Q: What is the target?

A: It is a TY-Chap N-terminal domain-containing protein from Gordonia, possibly just one domain of it. The site spans strands and neighbouring loops, mixing hydrophobic and charged side chains.

Q: The target sequence is: MTTEAYDDDFDGYDDQIAESWREFTADLAARLGDLRFGSFEFIDLAHPVGNREQLLIAFRANRAGRVRATVPKRALVGTRQPDWSQTQRTFEALDWRYLSRKDEYIREFGRRQLYQAAVQSITLLRGQWGVTHPSFLTLTDPISTVHPFSLTG

The starting binder, a nanobody, is: QVQLQESGGGLVQAGGSLKLSCTASGLTSRVFSLGWFRQIARKKREFVASISLIGGSTNYLDSVKGRFIISRDDAKNTLYLQMNSLKPEDTAVYYCAASDGLGAIRSESQVDYWGQGTQVTVSS

Backbone model:
């Protein structure tokens, strides 16, 4: 008896994708809520191709617990957007600003905005980079996998 | 008070090698990109090499590719530049550089912390 498989295939597939993004959003928001001053959270491509930057979005917390989200402009090279003017307008519409000195787009979120930070991140991942499923991404803790030059004074 | 201190500069004959070191102290925040610049007398400081601490990607000035190798020792908070097959045109003051930007350093404007510089002189 295989008739039940067709009843749910399309709905179940779409529901699983939506639930996967909901779960990823909730996981990211929780990680941002736990982010301490001096620590970072990264969203990377799991399998970058060519010379594309693996890092897509980074988050750091200040001493008051506000979170800065950062997208390096190099991560946007080769995206599906038609030109840099459109990319700029996309980020500005989400209240991000461009830091020309660092060549980065940034936005800061207060402690009560961390779910919003996660939602905006997913909006960019899906819309700007065309990520169709969270399995193409990894959430990394750079303390356990990266050894940055870091000193306290 | 942030300090980057270079060492290892000196006088060397063309075709020789030097290894520069840069040790960091007093940083109050984490940096994610390190690099080397050089300044030939009375000219603009030019990019030589950088390493991104996230992903480990490296970048080199075209004229030094294959001759210079940037590396680091995180346990010692030390950045290195191995310079091989040195040429008289490599003569310059070499500066260590650090940035809190997530992308690799490629220009002076991206640098947050500079060292004092170390002289490298390559005789013909």
């Amino acid at each position: 008896m295989t008739t039940e498989a067709y009843d749910d295939d399309f709905d179940g597939y779409d529901d699983q994708i939506a639930e996967s993004w909901r779960e990823f959003t909730a996981d990211l928001a929780a990680r941002l809520g736990d982010l301490r001053f001096g620590s970072f959270e990264f969203i990377d491509l799991a399998h970058p191709v060519g010379n594309r930057e693996q890092l897509l979005i980074a988050f750091r917390a200040n001493r008051a617990g506000r979170v800065r989200a950062t997208v390096p402009k190099r991560a946007l090279v080769g995206t599906r957007q038609p030109d840099w003017s459109q990319t700029q307008r996309t980020f500005e519409a989400l209240d991000w600003r461009y830091l020309s000195r660092k060549d980065e787009y940034i936005r800061e979120f207060g402690r009560r905005q961390l779910y919003q930070a996660a939602v905006q991140s997913i909006t960019l991942l899906r819309g700007q980079w065309g990520v169709t499923h969270p399995s193409f991404l990894t959430l990394t803790d750079p303390i356990s996998t990266v050894h940055p030059f870091s000193l306290t004074g | 008070q942030v300090q980057l201190q270079e060492s290892g500069g000196g006088l060397v004959q063309a075709g020789g090698s030097l290894k520069l070191s840069c040790t960091a102290s007093g940083l109050t925040s984490r940096v994610f990109s390190l690099g080397w610049f050089r300044q030939i007398a009375r000219k603009k400081r030019e990019f030589v090499a950088s390493i991104s601490l996230i992903g480990g990607s490296t970048n080199y000035l075209d004229s030094v590719k294959g001759r210079f190798i940037i590396s680091r020792d995180d346990a010692k908070n030390t950045l290195y530049l191995q310079m091989n097959s040195l040429k008289p045109e490599d003569t310059a003051v070499y500066y260590c550089a650090a940035s809190d930007g997530l992308g690799a350093i490629r220009s002076e404007s991206q640098v947050d912390y500079w060292g004092q510089g170390t002289q490298v002189t390559v005789s013909s």

How should I read the results?

A: All structures and binding outcomes here are computer predictions, not measurements. Numbering runs sequentially along each chain, without an antibody scheme. Each candidate is built on and compared with the template, the best design so far.

Q: Take S29E in CDR1 and I54V in CDR2. Binder S29 grazes target L151, and I54 rests on target F42. What consequence do these substitutions have?

A: Predicted binding becomes stronger, and this becomes the template. E29 makes no steady contact, while V54 keeps target F42 and adds L55. The smaller side chain may fit this hydrophobic patch better, though either substitution could be responsible.

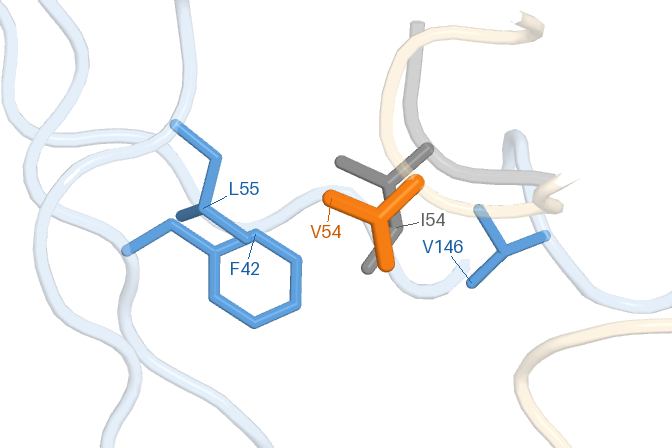
I54V near target F42, L55 and V146, with the old side chain gray, the new one orange and target residues blue. These views use one predicted model apiece and draw its polar contacts as dashes; the text goes by what most predictions agree on, which may be fewer bonds.

Q: Consider R30D in CDR1 with G101V, G103L and A104P in CDR3. R30 lies against target F40 and I143. Binder G101 brushes target K102 and E104, G103 brushes target R74 and E104, and A104 brushes R74. Do these favour binding?

A: They strongly favour predicted binding, and all are carried forward. The pose shifts, and D30 forms a salt bridge with target R60. V101 packs against target K102 and E104, and L103 against target E53, L55, P72 and R74. Binder P104 has no steady contact. Charge pairing and filling space that glycines left empty probably help, but their shares cannot be separated.

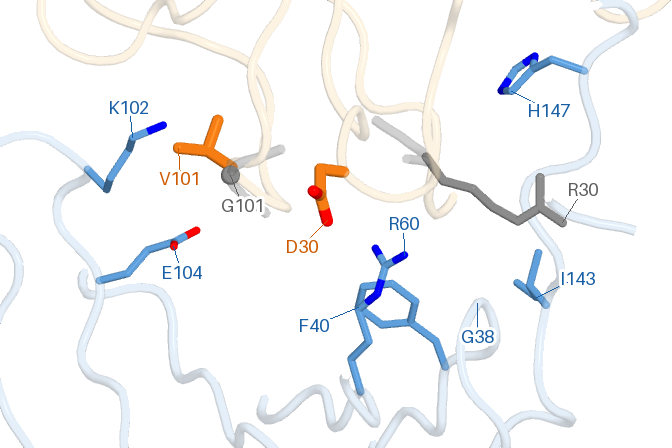
R30D and G101V near target F40, R60, K102 and E104.

Q: In CDR3, L103 covers target E53, L55, P72 and R74, and S109 makes a backbone hydrogen bond to target R101. Does L103P with S109R gain or lose affinity?

A: It loses much predicted affinity, so the template stays. In a shifted pose, P103 keeps only target P72 and R74. R109 retains the hydrogen bond and adds a salt bridge to target D103. Proline's shorter reach or rigid backbone may outweigh that addition.

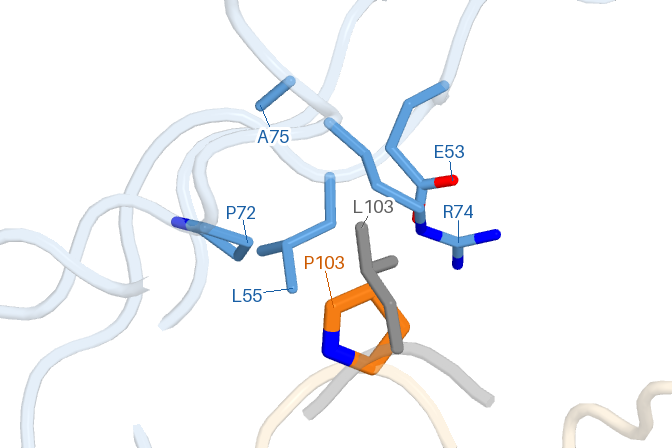
L103P near target E53, L55, P72 and R74.

Q: What do D100Y and V101Q do in CDR3? D100 forms a salt bridge with target K102, and V101 leans on target K102 and E104.

A: They greatly impair modelled binding and are dropped. Y100 hydrogen-bonds to target R101, and Q101 to target R74, but the pose moves and binder L102 loses its backbone bond to target E104. The new bonds seem poor compensation for that and the lost salt bridge.

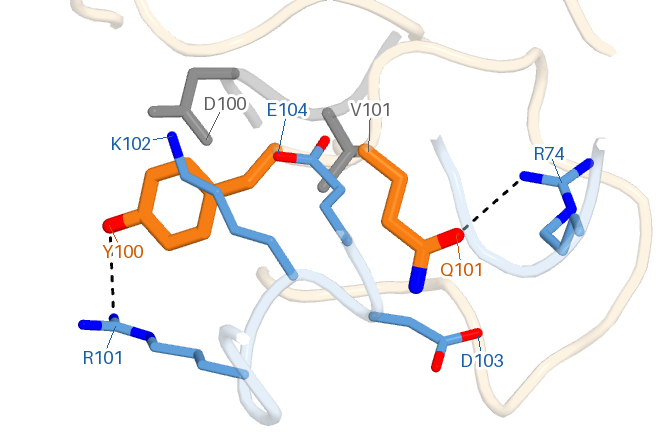
D100Y and V101Q near target R74, R101, K102 and E104.

Q: CDR1's G26 has no steady contact, and CDR3's S99 just reaches target K102. What follows from G26L with S99H?

A: Predicted binding becomes much weaker, and the template stays. No reliable pose emerges, so contacts cannot explain it. Larger side chains might disturb either loop's shape.

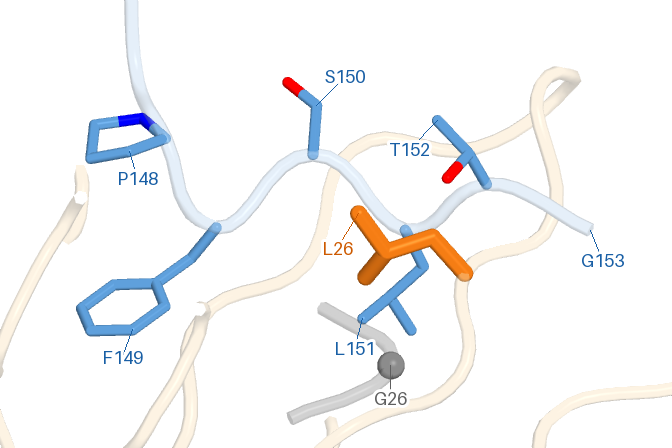
G26L near target F149, S150 and L151.

Q: Binder D30 pairs with target R60, and V101 sits against target K102 and E104. Does D30G with V101I favour binding or disfavour it?

A: The prediction strongly disfavours it, and neither is kept. I101 has the same partners as valine, while G30 offers target R60 only a backbone hydrogen bond. The missing salt bridge is the likelier cause, although isoleucine's bulk could contribute.

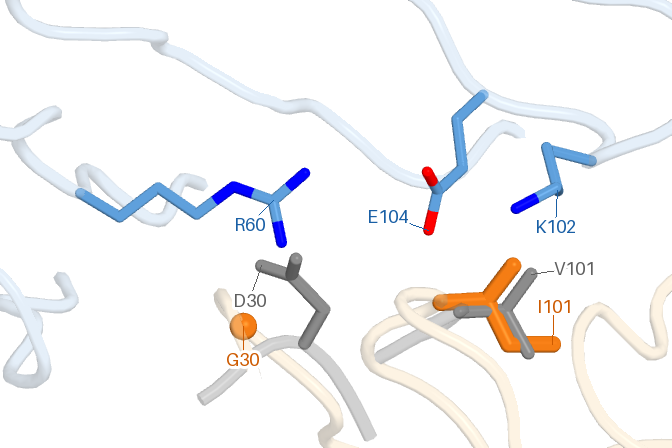
D30G and V101I near target R60, K102 and E104.

Q: V54 touches target F42, and CDR3's V111 bonds through its backbone to target R101. Does V54M with V111E gain or lose affinity?

A: Computed affinity falls sharply, so the template stands. M54 reaches target F40, F42 and H147, but the pose shifts, E111 has no steady contact, and binder D100 loses its salt bridge to target K102. CDR3's hold on that basic loop appears loosened.

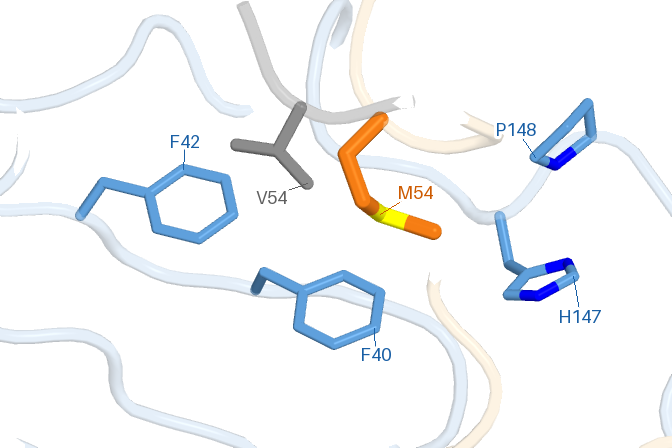
V54M near target F40, F42 and H147.

Q: What do L27Q and E29Y do in CDR1? In the template, L27 touches target H147, and E29 touches target F37.

A: They impair predicted binding and are set aside. Q27 only skims target G153, while Y29 lies against target F37 and R63. The pose shifts and binder F32 leaves target F40, which may cost more than tyrosine adds.

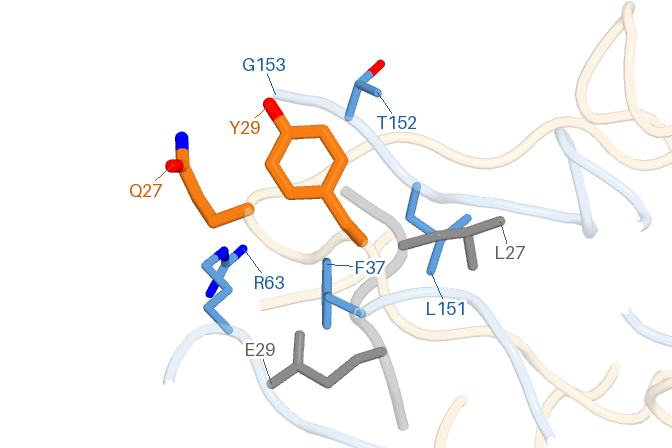
L27Q and E29Y near target F37, R63 and G153, with the old binder laid onto the new pose.

Q: CDR2's G55 has no steady contact. CDR3's L102 nestles among target F40, L55, A58, T70 and P72, with a backbone bond to target E104. What consequence do G55R and L102I have?

A: Modelled binding becomes stronger, giving a new template. Binder R55 forms a salt bridge with target D44 and lies across target F42 and L55. I102 keeps leucine's contacts except P72. Arginine plausibly contributes, since its long chain covers hydrophobic surface while its tip meets an acid, but it is not tested alone.

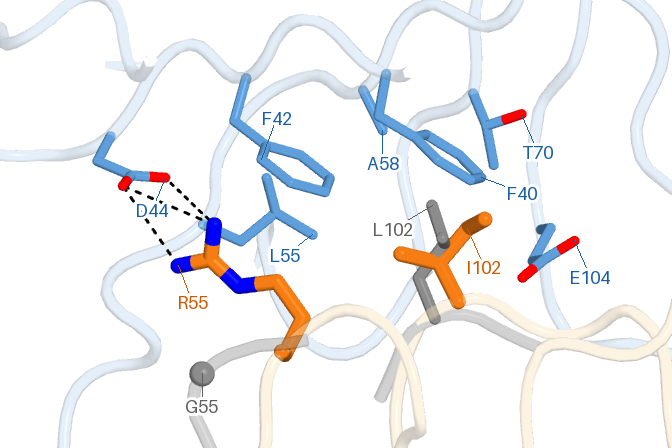
G55R and L102I near target F40, F42, D44 and L55.

Q: Take T28Y and L34F in CDR1, with I102F and Q110E in CDR3. T28 has no steady contact, L34 touches target F149, and I102 fills the pocket around target A58. Q110 hydrogen-bonds to the backbone of target K102. Do these favour binding?

A: They disfavour predicted binding and are dropped. Y28 reaches target P148 and F149, and F34 keeps F149. E110 trades the hydrogen bond for a salt bridge to target R74. F102 spreads onto target F42 and R60 but loses the bond to target E104, while binder R55 leaves target F42 and L55. The ring may crowd the pocket, though any of these substitutions could matter.

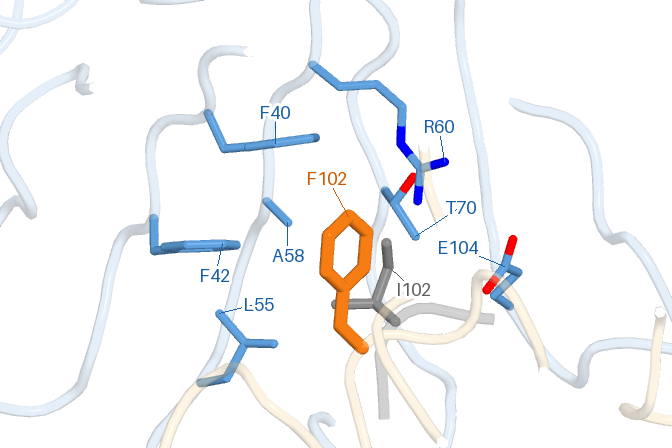
I102F near target F40, F42, A58, R60 and E104.

Q: CDR2's L53 rests on target F149, and I102 occupies that same pocket. Does L53P with I102V gain or lose affinity?

A: It loses predicted affinity, leaving the template in place. V102 keeps the pocket contacts and adds target P72. Binder P53 meets target F40 instead of F149, and the shifted pose takes binder F32 off target F40 and R60. Proline may be reshaping CDR2, though valine could also fill the pocket less well.

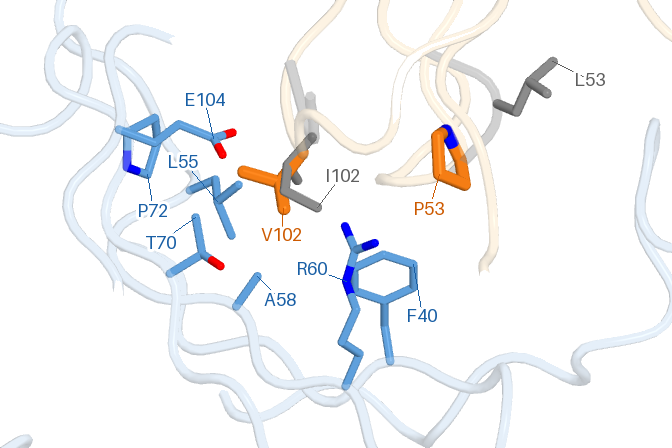
L53P and I102V near target F40, L55, A58 and P72.

Q: Binder L103 covers target E53, L55 and P72, and V111 has its backbone bond to target R101. What do L103Y and V111D do?

A: They severely impair computed binding and are not kept. Y103 retains leucine's partners, hydrogen-bonds to target E53 and reaches target R74. However, D111 has no steady contact, and binder V101 and I102 lose some packing. Either substitution may unsettle CDR3.

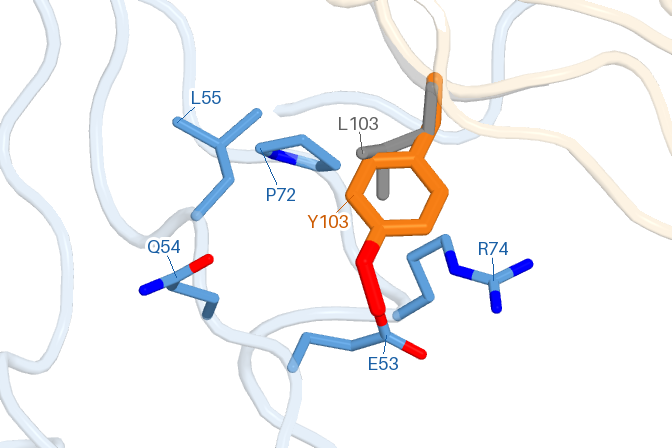
L103Y near target E53, L55, P72 and R74.

Q: From the same leucine contacts, what follows if L103Y comes with Q110E, replacing the glutamine bonded to target K102's backbone?

A: Predicted binding becomes much weaker, and the template stays. Y103 leaves target E53 and L55, hydrogen-bonding to target K102 and E104 instead. E110 loses its hydrogen bond, and binder I102 loses its bond to target E104. Tyrosine may be too bulky here, although neither candidate isolates it.

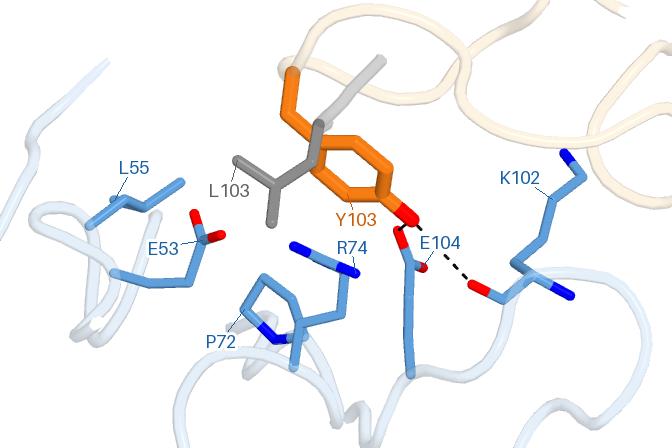
L103Y near target E53, L55, K102 and E104.

Q: In this template, E29 forms a salt bridge with target R63, and L103 covers target E53, L55 and P72. Does E29S with L103G favour binding?

A: It heavily disfavours modelled binding, so both reversions are discarded. S29 touches target F37 without the salt bridge, and G103 has no steady contact. Losing both charge pairing and hydrophobic cover probably explains the drop.

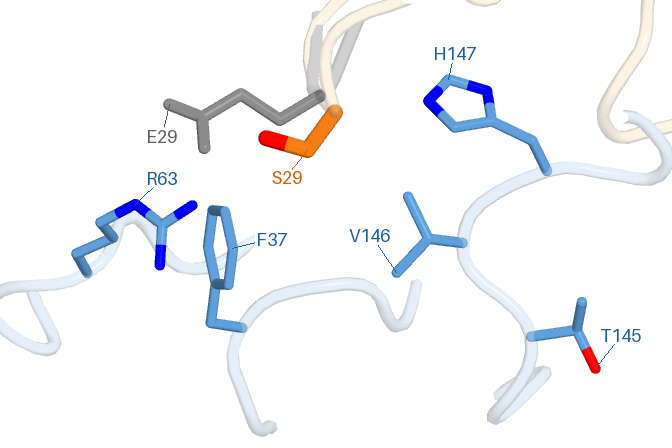
E29S near target F37 and R63.

Q: In CDR1, L27 now lacks steady contact, and F32 lies on target F40 and R60. Does L27G with F32L gain or lose affinity?

A: Neither; predicted affinity is about the same, and the template is retained. G27 also lacks steady contact, and L32 keeps target F40 but not R60. The aromatic ring seems dispensable here.

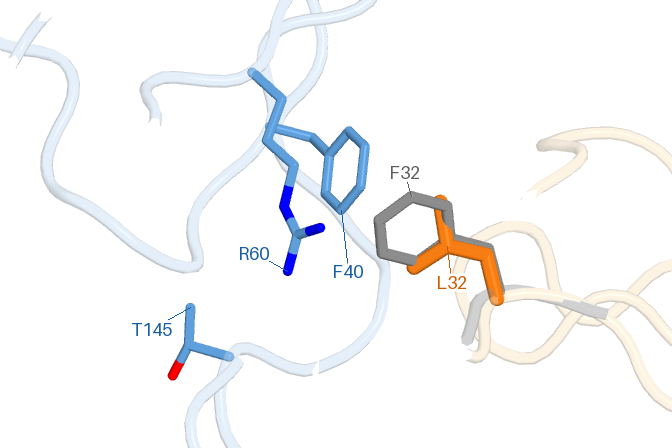
F32L near target F40 and R60.

Q: What do F32M and V111L do, given F32 on target F40 and R60, and V111's backbone bond to target R101?

A: They greatly impair predicted binding and are dropped. M32 keeps target F40, much as leucine does. L111 has no steady contact, and binder D100 loses its salt bridge to target K102. Every replacement of V111 accompanies a large loss, suggesting that valine helps position CDR3, though none comes alone.

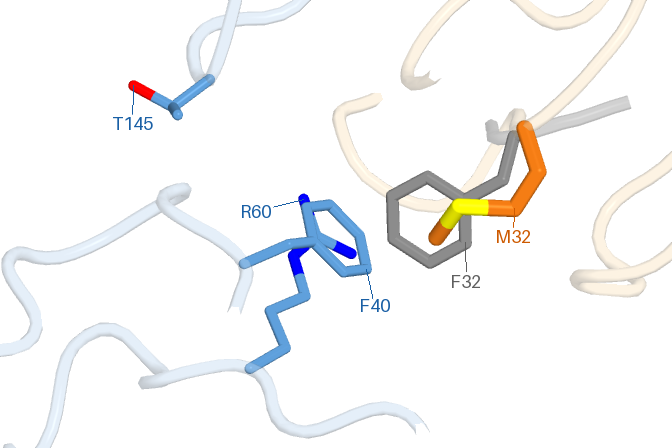
F32M near target F40 and R60.

Q: Which design is best overall?

A: The template established by G55R and L102I, which also carries S29E, R30D, I54V, G101V, G103L and A104P. It is predicted to bind far better than the start, with a confidently modelled interface.

Its sequence is: QVQLQESGGGLVQAGGSLKLSCTASGLTEDVFSLGWFRQIARKKREFVASISLVRGSTNYLDSVKGRFIISRDDAKNTLYLQMNSLKPEDTAVYYCAASDVILPIRSESQVDYWGQGTQVTVSS

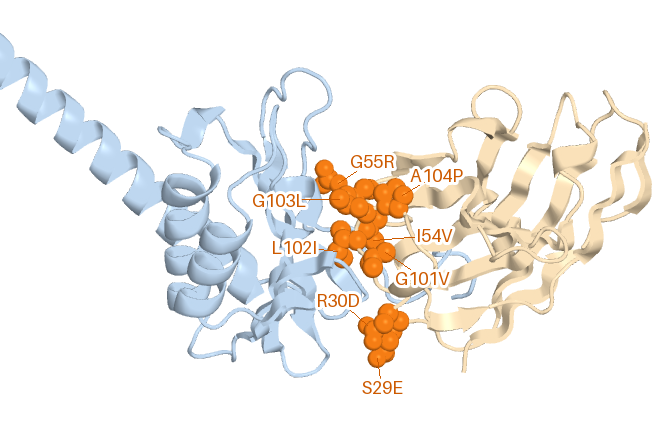
The final complex, with the target pale blue, the binder pale orange and side chains that differ from the start as orange spheres.

Q: What does this target want from a binder?

A: The predictions favour a moderately sized aliphatic core: binder V101 against target K102 and E104, I102 among target F40, L55, A58 and T70, and L103 over target E53, L55 and P72. Binder V54 and a hydrophobic residue at 32 cover target F40, while L34 and L53 meet target F149.

Around that core, they favour complementary charges: binder E29 with target R63, D30 with target R60, R55 with target D44, and D100 and D112 with the target's R101–K102 loop, which binder residues 109 to 111 also hold through hydrogen bonds.

With the caveat that substitutions always come in groups, the predictions argue against aromatics at binder positions 102 and 103, glycine or proline at 103, removing those charges, and replacing V111. Extra contacts seem worth little when they disturb CDR3's existing hold.